Editing an antibody Fv against a YcgL domain protein

The target is the YcgL domain-containing protein I596_163 from Xanthomonadales.

Target sequence: MDCFVYKSVRKNDTYIFLRDEEGFDVLPAPLAEQLGELAFVIALQLSPERKLAREDVNVVMRNLHEQGFHLQLPLPDDSFMMGPS

Starting Fv, with each chain numbered sequentially: VH: EVQLVESGGGLIQPGGSLRLSCVVSGFPINKKSVSWIRQAPGKGLEWVSVITTMGHKLYADSVKGRFTISRDSSQNTLYLQMNSLRAEDTAVYYCARFIRGFDAWGQGTLVTVSS VL: DIQMTQSPSPLSASVGDRVTITCQASQDISKFLNWYQQKPGKAPKLLIHDATTLQAGVPSRFSGSGSGTDFTFTISSLQPEDIATYYCQQRQMYPYTFGGGTKVEIK

Co-folded model of the target and the binder:
Amino acid sequence: MDCFVYKSVRKNDTYIFLRDEEGFDVLPAPLAEQLGELAFVIALQLSPERKLAREDVNVVMRNLHEQGFHLQLPLPDDSFMMGPS
Amino acid sequence: EVQLVESGGGLIQPGGSLRLSCVVSGFPINKKSVSWIRQAPGKGLEWVSVITTMGHKLYADSVKGRFTISRDSSQNTLYLQMNSLRAEDTAVYYCARFIRGFDAWGQGTLVTVSS
Amino acid sequence: DIQMTQSPSPLSASVGDRVTITCQASQDISKFLNWYQQKPGKAPKLLIHDATTLQAGVPSRFSGSGSGTDFTFTISSLQPEDIATYYCQQRQMYPYTFGGGTKVEIK
């Protein structure tokens, strides 16, 4: 499964994976407005065996299949929830 | 029918400026990525610059800061403004549409930078 | 930047010969490699995209294979009209880069 990774110019560390190259029309209008300009990063070939740096490849492939895109947000900093349990 | 036609090439002295045009028909210029690709005489192909569908502009390091890509959707035309030209910029300049590859090319326009 | 290395260059062969051109990328580009044909005085023509997929109207004697770093372009039976220079090009990321080209000539 092919995917095309774009980075938001406006939002730090925010990426969109698209099933179709420059197929931005699949993005909901509110999301597209928040992301602003998107800059192409890399073309990837995904398979269940492929390891991604931050994402579970199976979740990415499912989202690309079902909706045509996958949003990767910056990691949350919620360290107070990681305190003593 | 898809067609791309470059113009504006010619002989220029080093340090000079030149503006290339690429008139496009068969698709809206803002709906596909379109690049400038050059070929020095007797040499291979070199990607120079792109403007993406969202208007993002990228340049090869060899031309960054000297060349500016732009487009005019109302005239369906791509431009390359070339400043501070050098002898190594001598080449045939092609415009080309990108759909999984450069699937449609113009005929090229020759730019010669010589004293 | 991803460097693309083609071999052989040049290449001489007879009509009817099987012609093989190789292209090596300096890093893994998956399948994201294209092949172009350029005849003298003409613009390049895209023959194959994404390593193996023929463009519409391209004769079946042309084929491509490979993935990762090593790619092969094959003409199964060389015809006189196949005299040209052939270029590979990676399309995984900008800047897009081309191989140095392989000029195919008839012996």
């Amino acid at each position: 499964m092919d995917c095309f990774v774009y980075k938001s110019v406006r939002k730090n560390d925010t990426y969109i994976f698209l099933r179709d190259e420059e197929g931005f029309d699949v993005l909901p209008a509110p999301l597209a407005e928040q992301l602003g300009e998107l800059a192409f990063v890399i073309a990837l070939q995904l398979s269940p065996e492929r390891k991604l740096a931050r994402e579970d490849v199976n979740v990415v492939m499912r989202n690309l299949h079902e909706q045509g895109f996958h949003l990767q947000l910056p990691l949350p900093d919620d360290s107070f929830m990681m305190g003593p349990s | 029918e898809v067609q791309l036609v470059e113009s504006g090439g010619g002989l220029i002295q080093p340090g000079g400026s030149l503006r290339l045009s690429c008139v496009v028909s068969g698709f809206p210029i803002n709906k596909k990525s379109v690049s400038w690709i050059r070929q020095a005489p007797g040499k291979g192909l070199e990607w120079v610059s792109v403007i993406t569908t969202m208007g993002h502009k990228l340049y090869a390091d060899s031309v960054k800061g000297r060349f500016t890509i732009s487009r005019d959707s109302s005239q369906n035309t791509l431009y390359l403004q070339m400043n501070s030209l050098r002898a190594e910029d001598t080449a045939v300049y092609y415009c080309a549409r990108f759909i999984r590859g450069f699937d449609a090319w113009g005929q090229g326009t020759l730019v010669t930078v010589s004293s | 930047d991803i460097q693309m290395t083609q071999s052989p260059s040049p290449l001489s062969a007879s009509v009817g010969d099987r012609v093989t051109i190789t292209c090596q990328a300096s890093q893994d580009i998956s399948k994201f490699l294209n092949w172009y044909q350029q005849k003298p005085g003409k613009a390049p023509k895209l023959l194959i995209h994404d390593a193996t997929t023929l463009q519409a109207g391209v004769p079946s004697r042309f084929s491509g294979s490979g993935s990762g770093t090593d790619f092969t372009f094959t003409i199964s039976s060389l015809q006189p009209e196949d005299i040209a220079t052939y270029y590979c090009q990676q399309r995984q990321m900008y800047p897009y880069t081309f191989g140095g080209g392989t000029k195919v000539e008839i012996k």

All structures and changes in binding described here are computed predictions, unconfirmed by experiment.

The first mutant is L:F32Y + L:Q92W (L: marks the light chain, H: the heavy, and target residues have no prefix). L:F32 lies against D2, F4 and A43 through Q45, while L:Q92 touches I42 and hydrogen-bonds to the A43 backbone. The mutant ranks far below the starting design, which remains the incumbent. No reliable pose emerges, perhaps because the larger side chains crowd this strand.

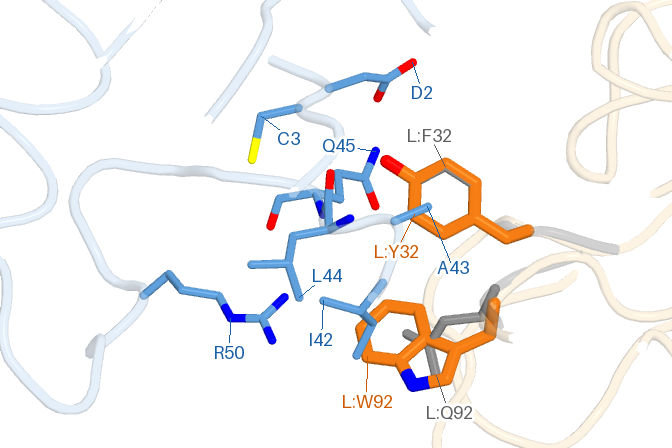
L:F32Y + L:Q92W overlaid on the starting pose near I42 through Q45, with old side chains gray, new ones orange and target residues blue. Each close-up shows one of several predicted models, with close polar atoms joined by dashes; only those that persist from model to model count as bonds in the text.

Next comes H:K31R + H:H56N. H:K31 has no steady contact, and H:H56 rests on E37 and A39. The modelled interaction gets stronger, and both edits are kept. H:N56 retains those neighbours and adds a hydrogen bond to E37, a plausible source of the gain since H:R31 still holds nothing steadily.

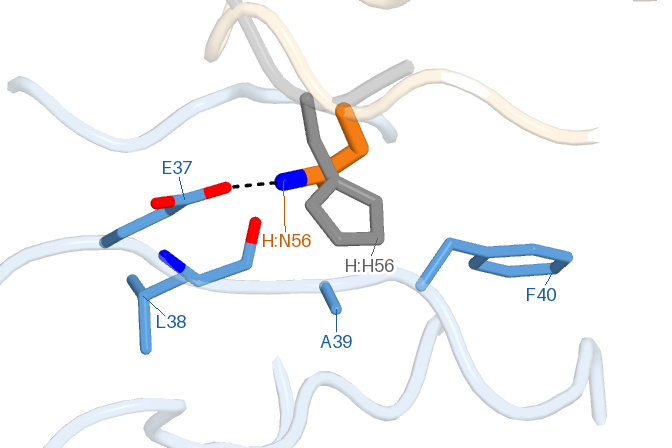
H:H56N beside E37 through F40.

H:T53V + H:M54K replaces a threonine hydrogen-bonded to E22 and a methionine nestled against F24, E37 and L38. This mutant ranks lower. The valine bonds to E22 through its backbone, and the lysine keeps only F24, suggesting that a charged tip suits this largely nonpolar patch poorly.

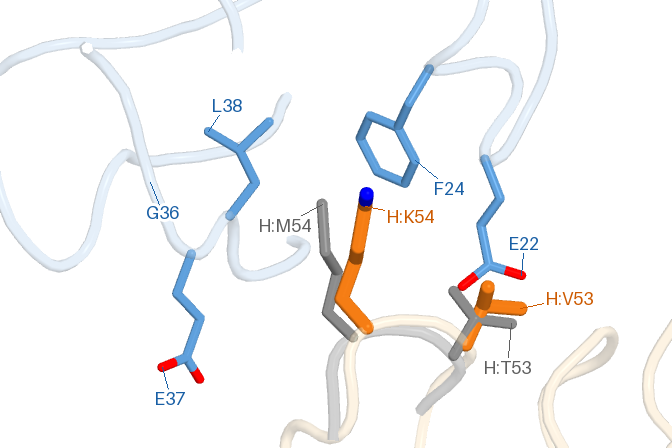
H:T53V + H:M54K near E22, F24 and L38.

In H:R100Y + L:S30K + L:F32Y, the original arginine grazes D2, F4 and E21, the serine grazes Q45 and R50, and the phenylalanine meets F4, A43 and L44. The result ranks far lower and cannot be placed with confidence. L:F32Y, shared with the first mutant, is a suspect.

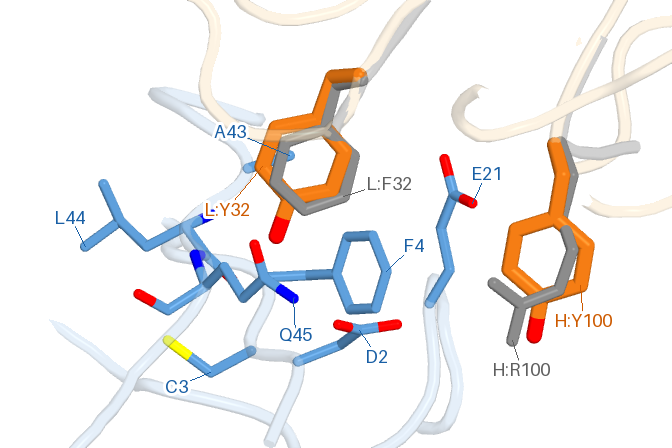
L:F32Y + H:R100Y overlaid on the incumbent's pose near D2, F4 and E21.

H:K32R + L:S30N changes a lysine without steady contacts and the same serine. It ranks higher and becomes the incumbent. H:R32 finds no lasting partner, but L:N30 leans on Q45 and hydrogen-bonds to its backbone. The longer amide probably spans a gap that serine cannot.

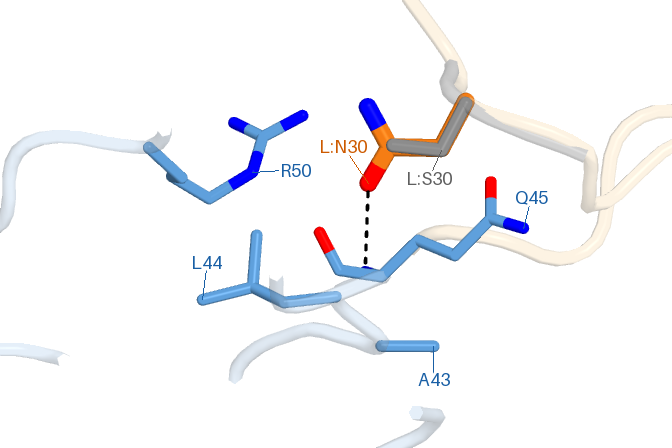
L:S30N beside Q45 and R50.

H:T53A + H:N56H alters the residues hydrogen-bonded to E22 and E37, respectively. The modelled interaction gets weaker. Alanine keeps only a backbone bond to E22, and histidine bonds to E37 without resting against it. Looser packing may be the cost.

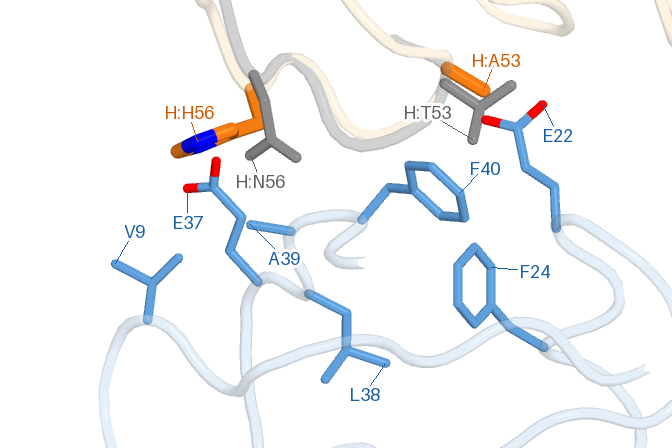
H:T53A + H:N56H near E22, E37 and A39.

H:M54R + L:M93T exchanges two methionines, the first on F24, E37 and L38, the second on I42. The pair ranks far lower. Threonine keeps I42 and adds a bond to the V41 backbone, whereas arginine retains only F24, so the heavy-chain edit is the likelier cause.

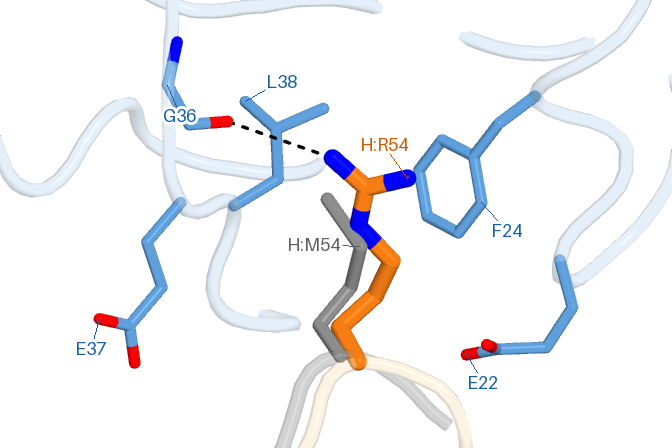
H:M54R near F24, E37 and L38.

H:G55D + L:F32Y + L:Y96L involves a glycine brushing E37, the phenylalanine on A43 and L44, and a tyrosine brushing F40. This mutant ranks far below the incumbent, with no dependable pose. L:F32Y is again implicated, although an aspartate near E37 could also be repelled.

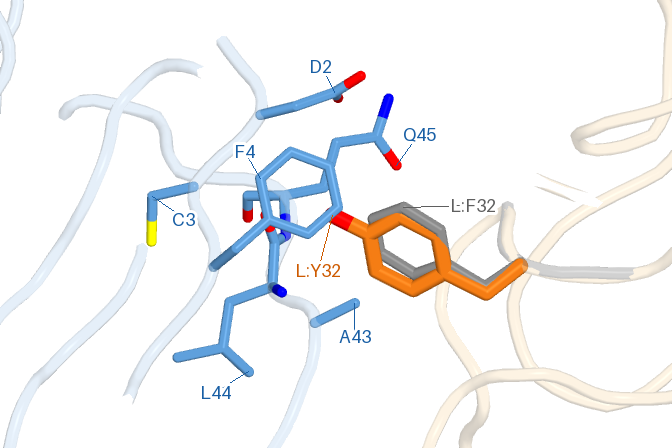
L:F32Y overlaid on the incumbent's pose near F4, A43 and L44.

With H:S33K + L:K31E, the outgoing serine hydrogen-bonds to E22, and the outgoing lysine touches Q45 and forms a salt bridge with D2. The modelled interaction weakens. H:K33 gains a salt bridge to E21 and L:E31 bonds to Q45, but the glutamate puts a negative charge beside D2, which likely outweighs both.

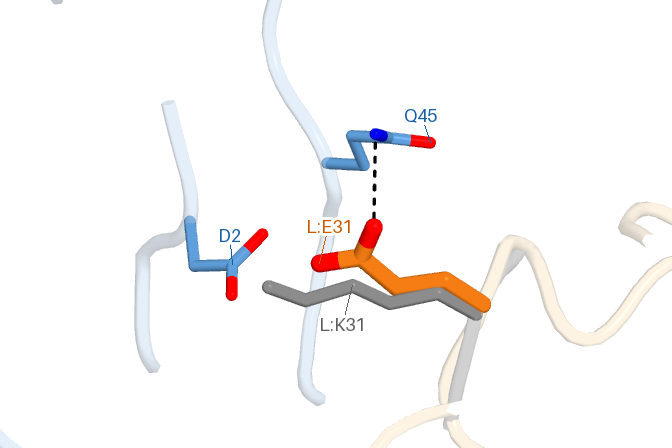
L:K31E beside D2 and Q45.

L:K31Y + L:R91T edits the salt-bridge partners of D2 and E21. It ranks far lower. No trustworthy pose is found, but neither replacement is charged, so the two bridges may well help anchor the Fv.

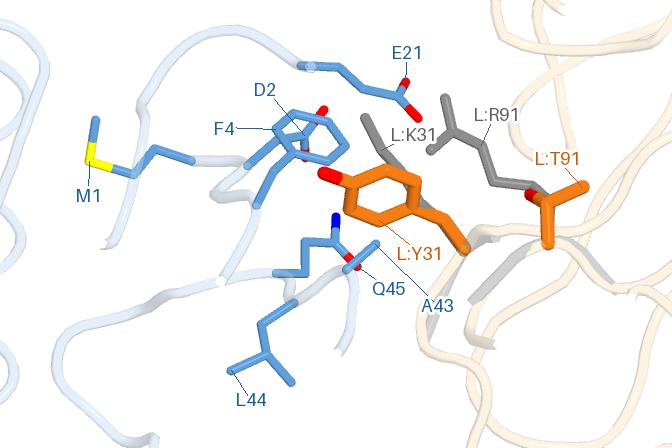
L:K31Y + L:R91T overlaid on the incumbent's pose near D2 and E21.

H:R100G + L:Y96P changes residues that skim the target, the arginine at D2, F4 and E21 and the tyrosine at F40. The modelled interaction gets much weaker. Glycine just reaches E21, and proline has no steady contact. Such faint contacts do not explain the drop; altered loop shape might.

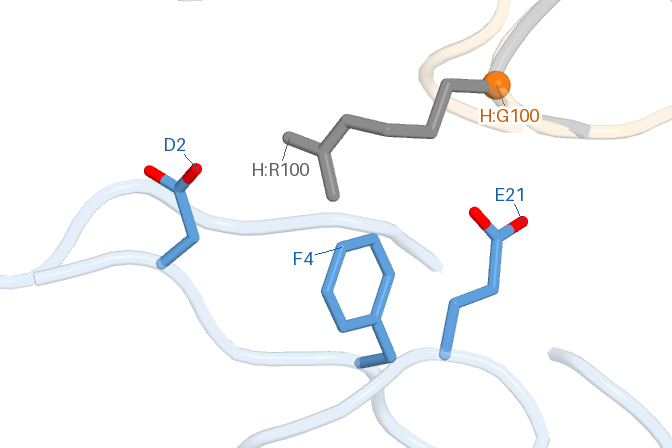
H:R100G near D2, F4 and E21.

In H:N56H + L:F32I, the asparagine starts out bonded to E37 and touching A39, and the phenylalanine covers A43 and L44. The mutant ranks far lower, its pose uncertain. Earlier designs dock with H:H56, so suspicion falls on trading a flat ring for branched isoleucine.

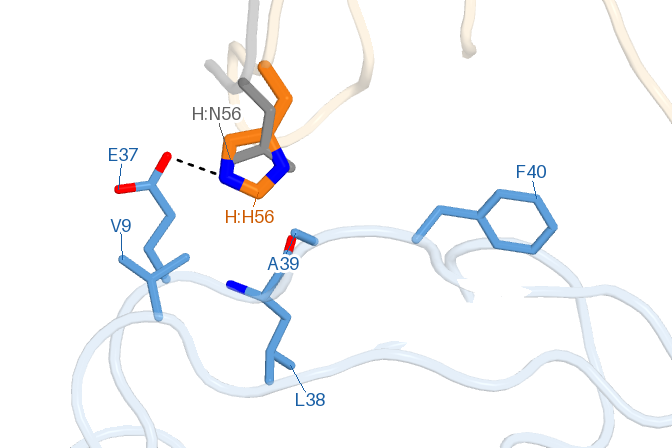
H:N56H near E37 through F40.

H:N56V + L:F32M revisits the same residues and contacts. It also ranks far lower and lacks a reliable pose. Valine's side chain cannot hydrogen-bond, and flexible methionine may be a poor stand-in for a ring, but the effects cannot be separated.

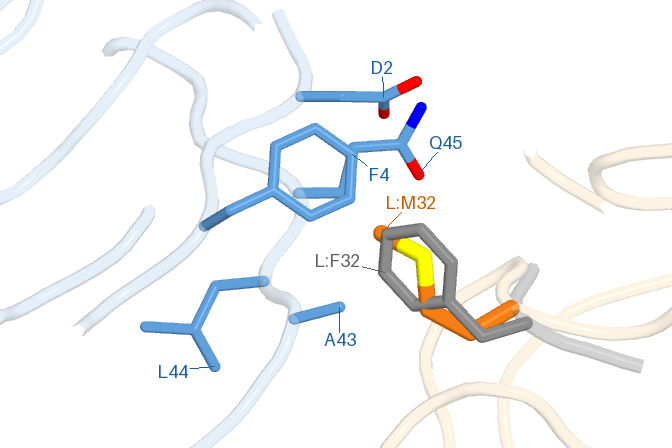
L:F32M near F4, A43 and L44.

H:S33H + H:T52Q + H:T53V surrounds E22, which H:S33 and H:T53 hydrogen-bond and H:T52 only grazes. The modelled interaction strengthens, and all three edits enter the incumbent. Histidine keeps a bond to E22 and reaches F40, glutamine bonds to the F40 backbone, and valine sits against E22 and F24. Wider coverage of the aromatic residues probably helps, though no single edit can be credited.

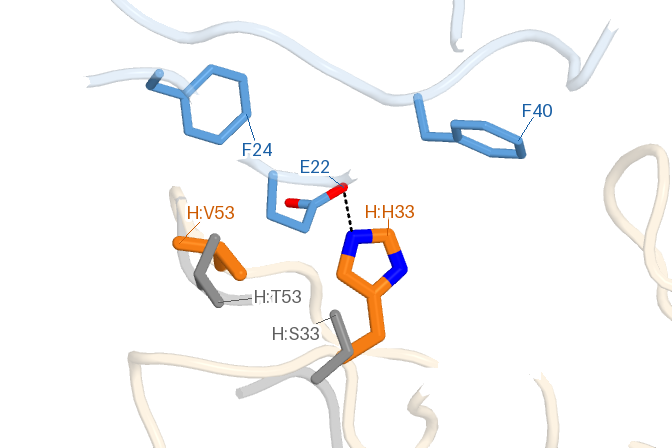
H:S33H + H:T53V beside E22, F24 and F40.

H:M54K + L:M93T returns to the methionines on the F24 patch and on I42. It ranks lower. Threonine again bonds to the V41 backbone, while lysine keeps F24 and L38 but loses E37. The added bond apparently does not repay the loss of methionine's uncharged surface.

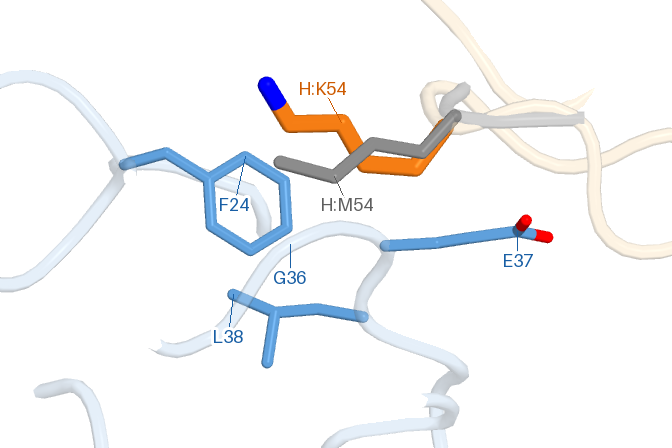
H:M54K near F24, E37 and L38.

H:M54K + L:F32W pairs that heavy-chain edit with a change to the ring on A43 and L44. The modelled interaction is weaker. Tryptophan adds D2, F4, Q45 and a bond to the A43 backbone, while lysine again loses E37. The lysine may be responsible, leaving tryptophan's own worth unresolved.

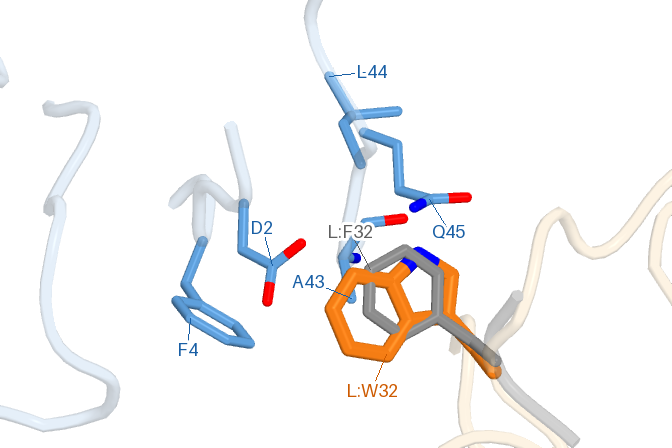
L:F32W among D2, F4 and A43 through Q45.

In H:N56Y + L:Q92I, the asparagine touches A39 and bonds through its backbone to E37, while the glutamine touches I42 and bonds to A43 through both backbone and side chain. This mutant ranks lower. Tyrosine adds packing against V9 and E37, but isoleucine loses the side-chain bond. That loss may matter, although contacts also shift elsewhere: H:H33 lets go of E22, and H:R31 and H:R32 gain salt bridges.

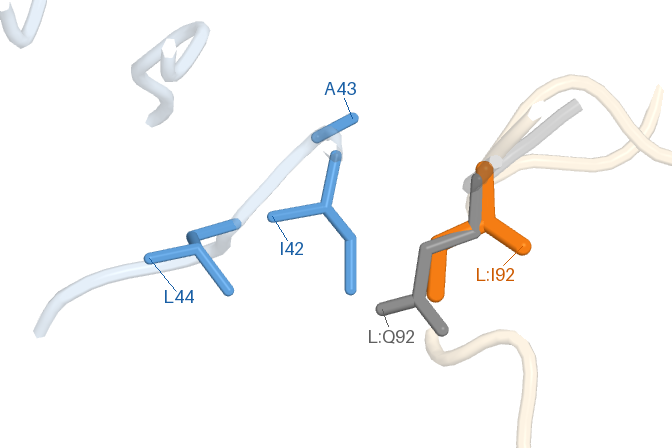
L:Q92I beside I42, A43 and L44.

The best design is therefore the incumbent carrying H:K31R + H:K32R + H:S33H + H:T52Q + H:T53V + H:H56N + L:S30N. It ranks far above the start, and its interface is predicted with confidence.

Final Fv: VH: EVQLVESGGGLIQPGGSLRLSCVVSGFPINRRHVSWIRQAPGKGLEWVSVIQVMGNKLYADSVKGRFTISRDSSQNTLYLQMNSLRAEDTAVYYCARFIRGFDAWGQGTLVTVSS VL: DIQMTQSPSPLSASVGDRVTITCQASQDINKFLNWYQQKPGKAPKLLIHDATTLQAGVPSRFSGSGSGTDFTFTISSLQPEDIATYYCQQRQMYPYTFGGGTKVEIK

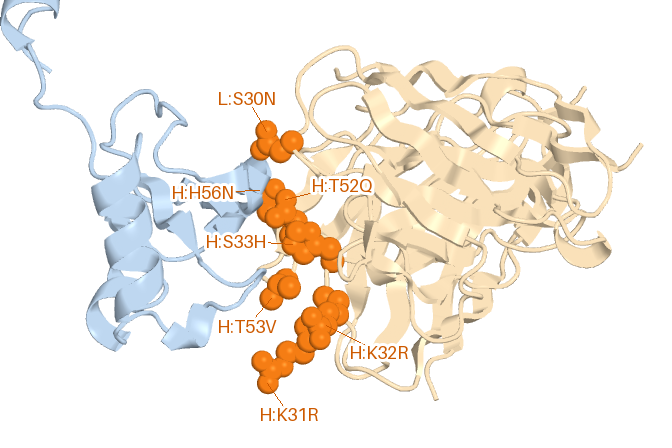
The final complex, with the target pale blue, the binder pale orange and side chains that differ from the start as orange spheres.

The predictions favor a binder that follows the target from E37 to Q45, offering amides at H:52, L:30 and L:92 to the strand's exposed backbone and a compact asparagine at H:56. Nonpolar packing comes from H:V53 and H:M54 around F24, L:Y94 on F40, L:M93 on I42 and L:F32 on A43 and L44. The target's acids are best met by positive charges at L:31 and L:91, facing D2 and E21, and by a hydrogen-bonding side chain at H:33, facing E22.

Because the edits come in combinations, the cautions are inferences. The predictions disfavor a positive charge at H:54, an acid near D2, removal of the light-chain salt bridges, and tyrosine, isoleucine or methionine at L:32. They also favor keeping H:R100 and L:Y96, however slight their contacts appear.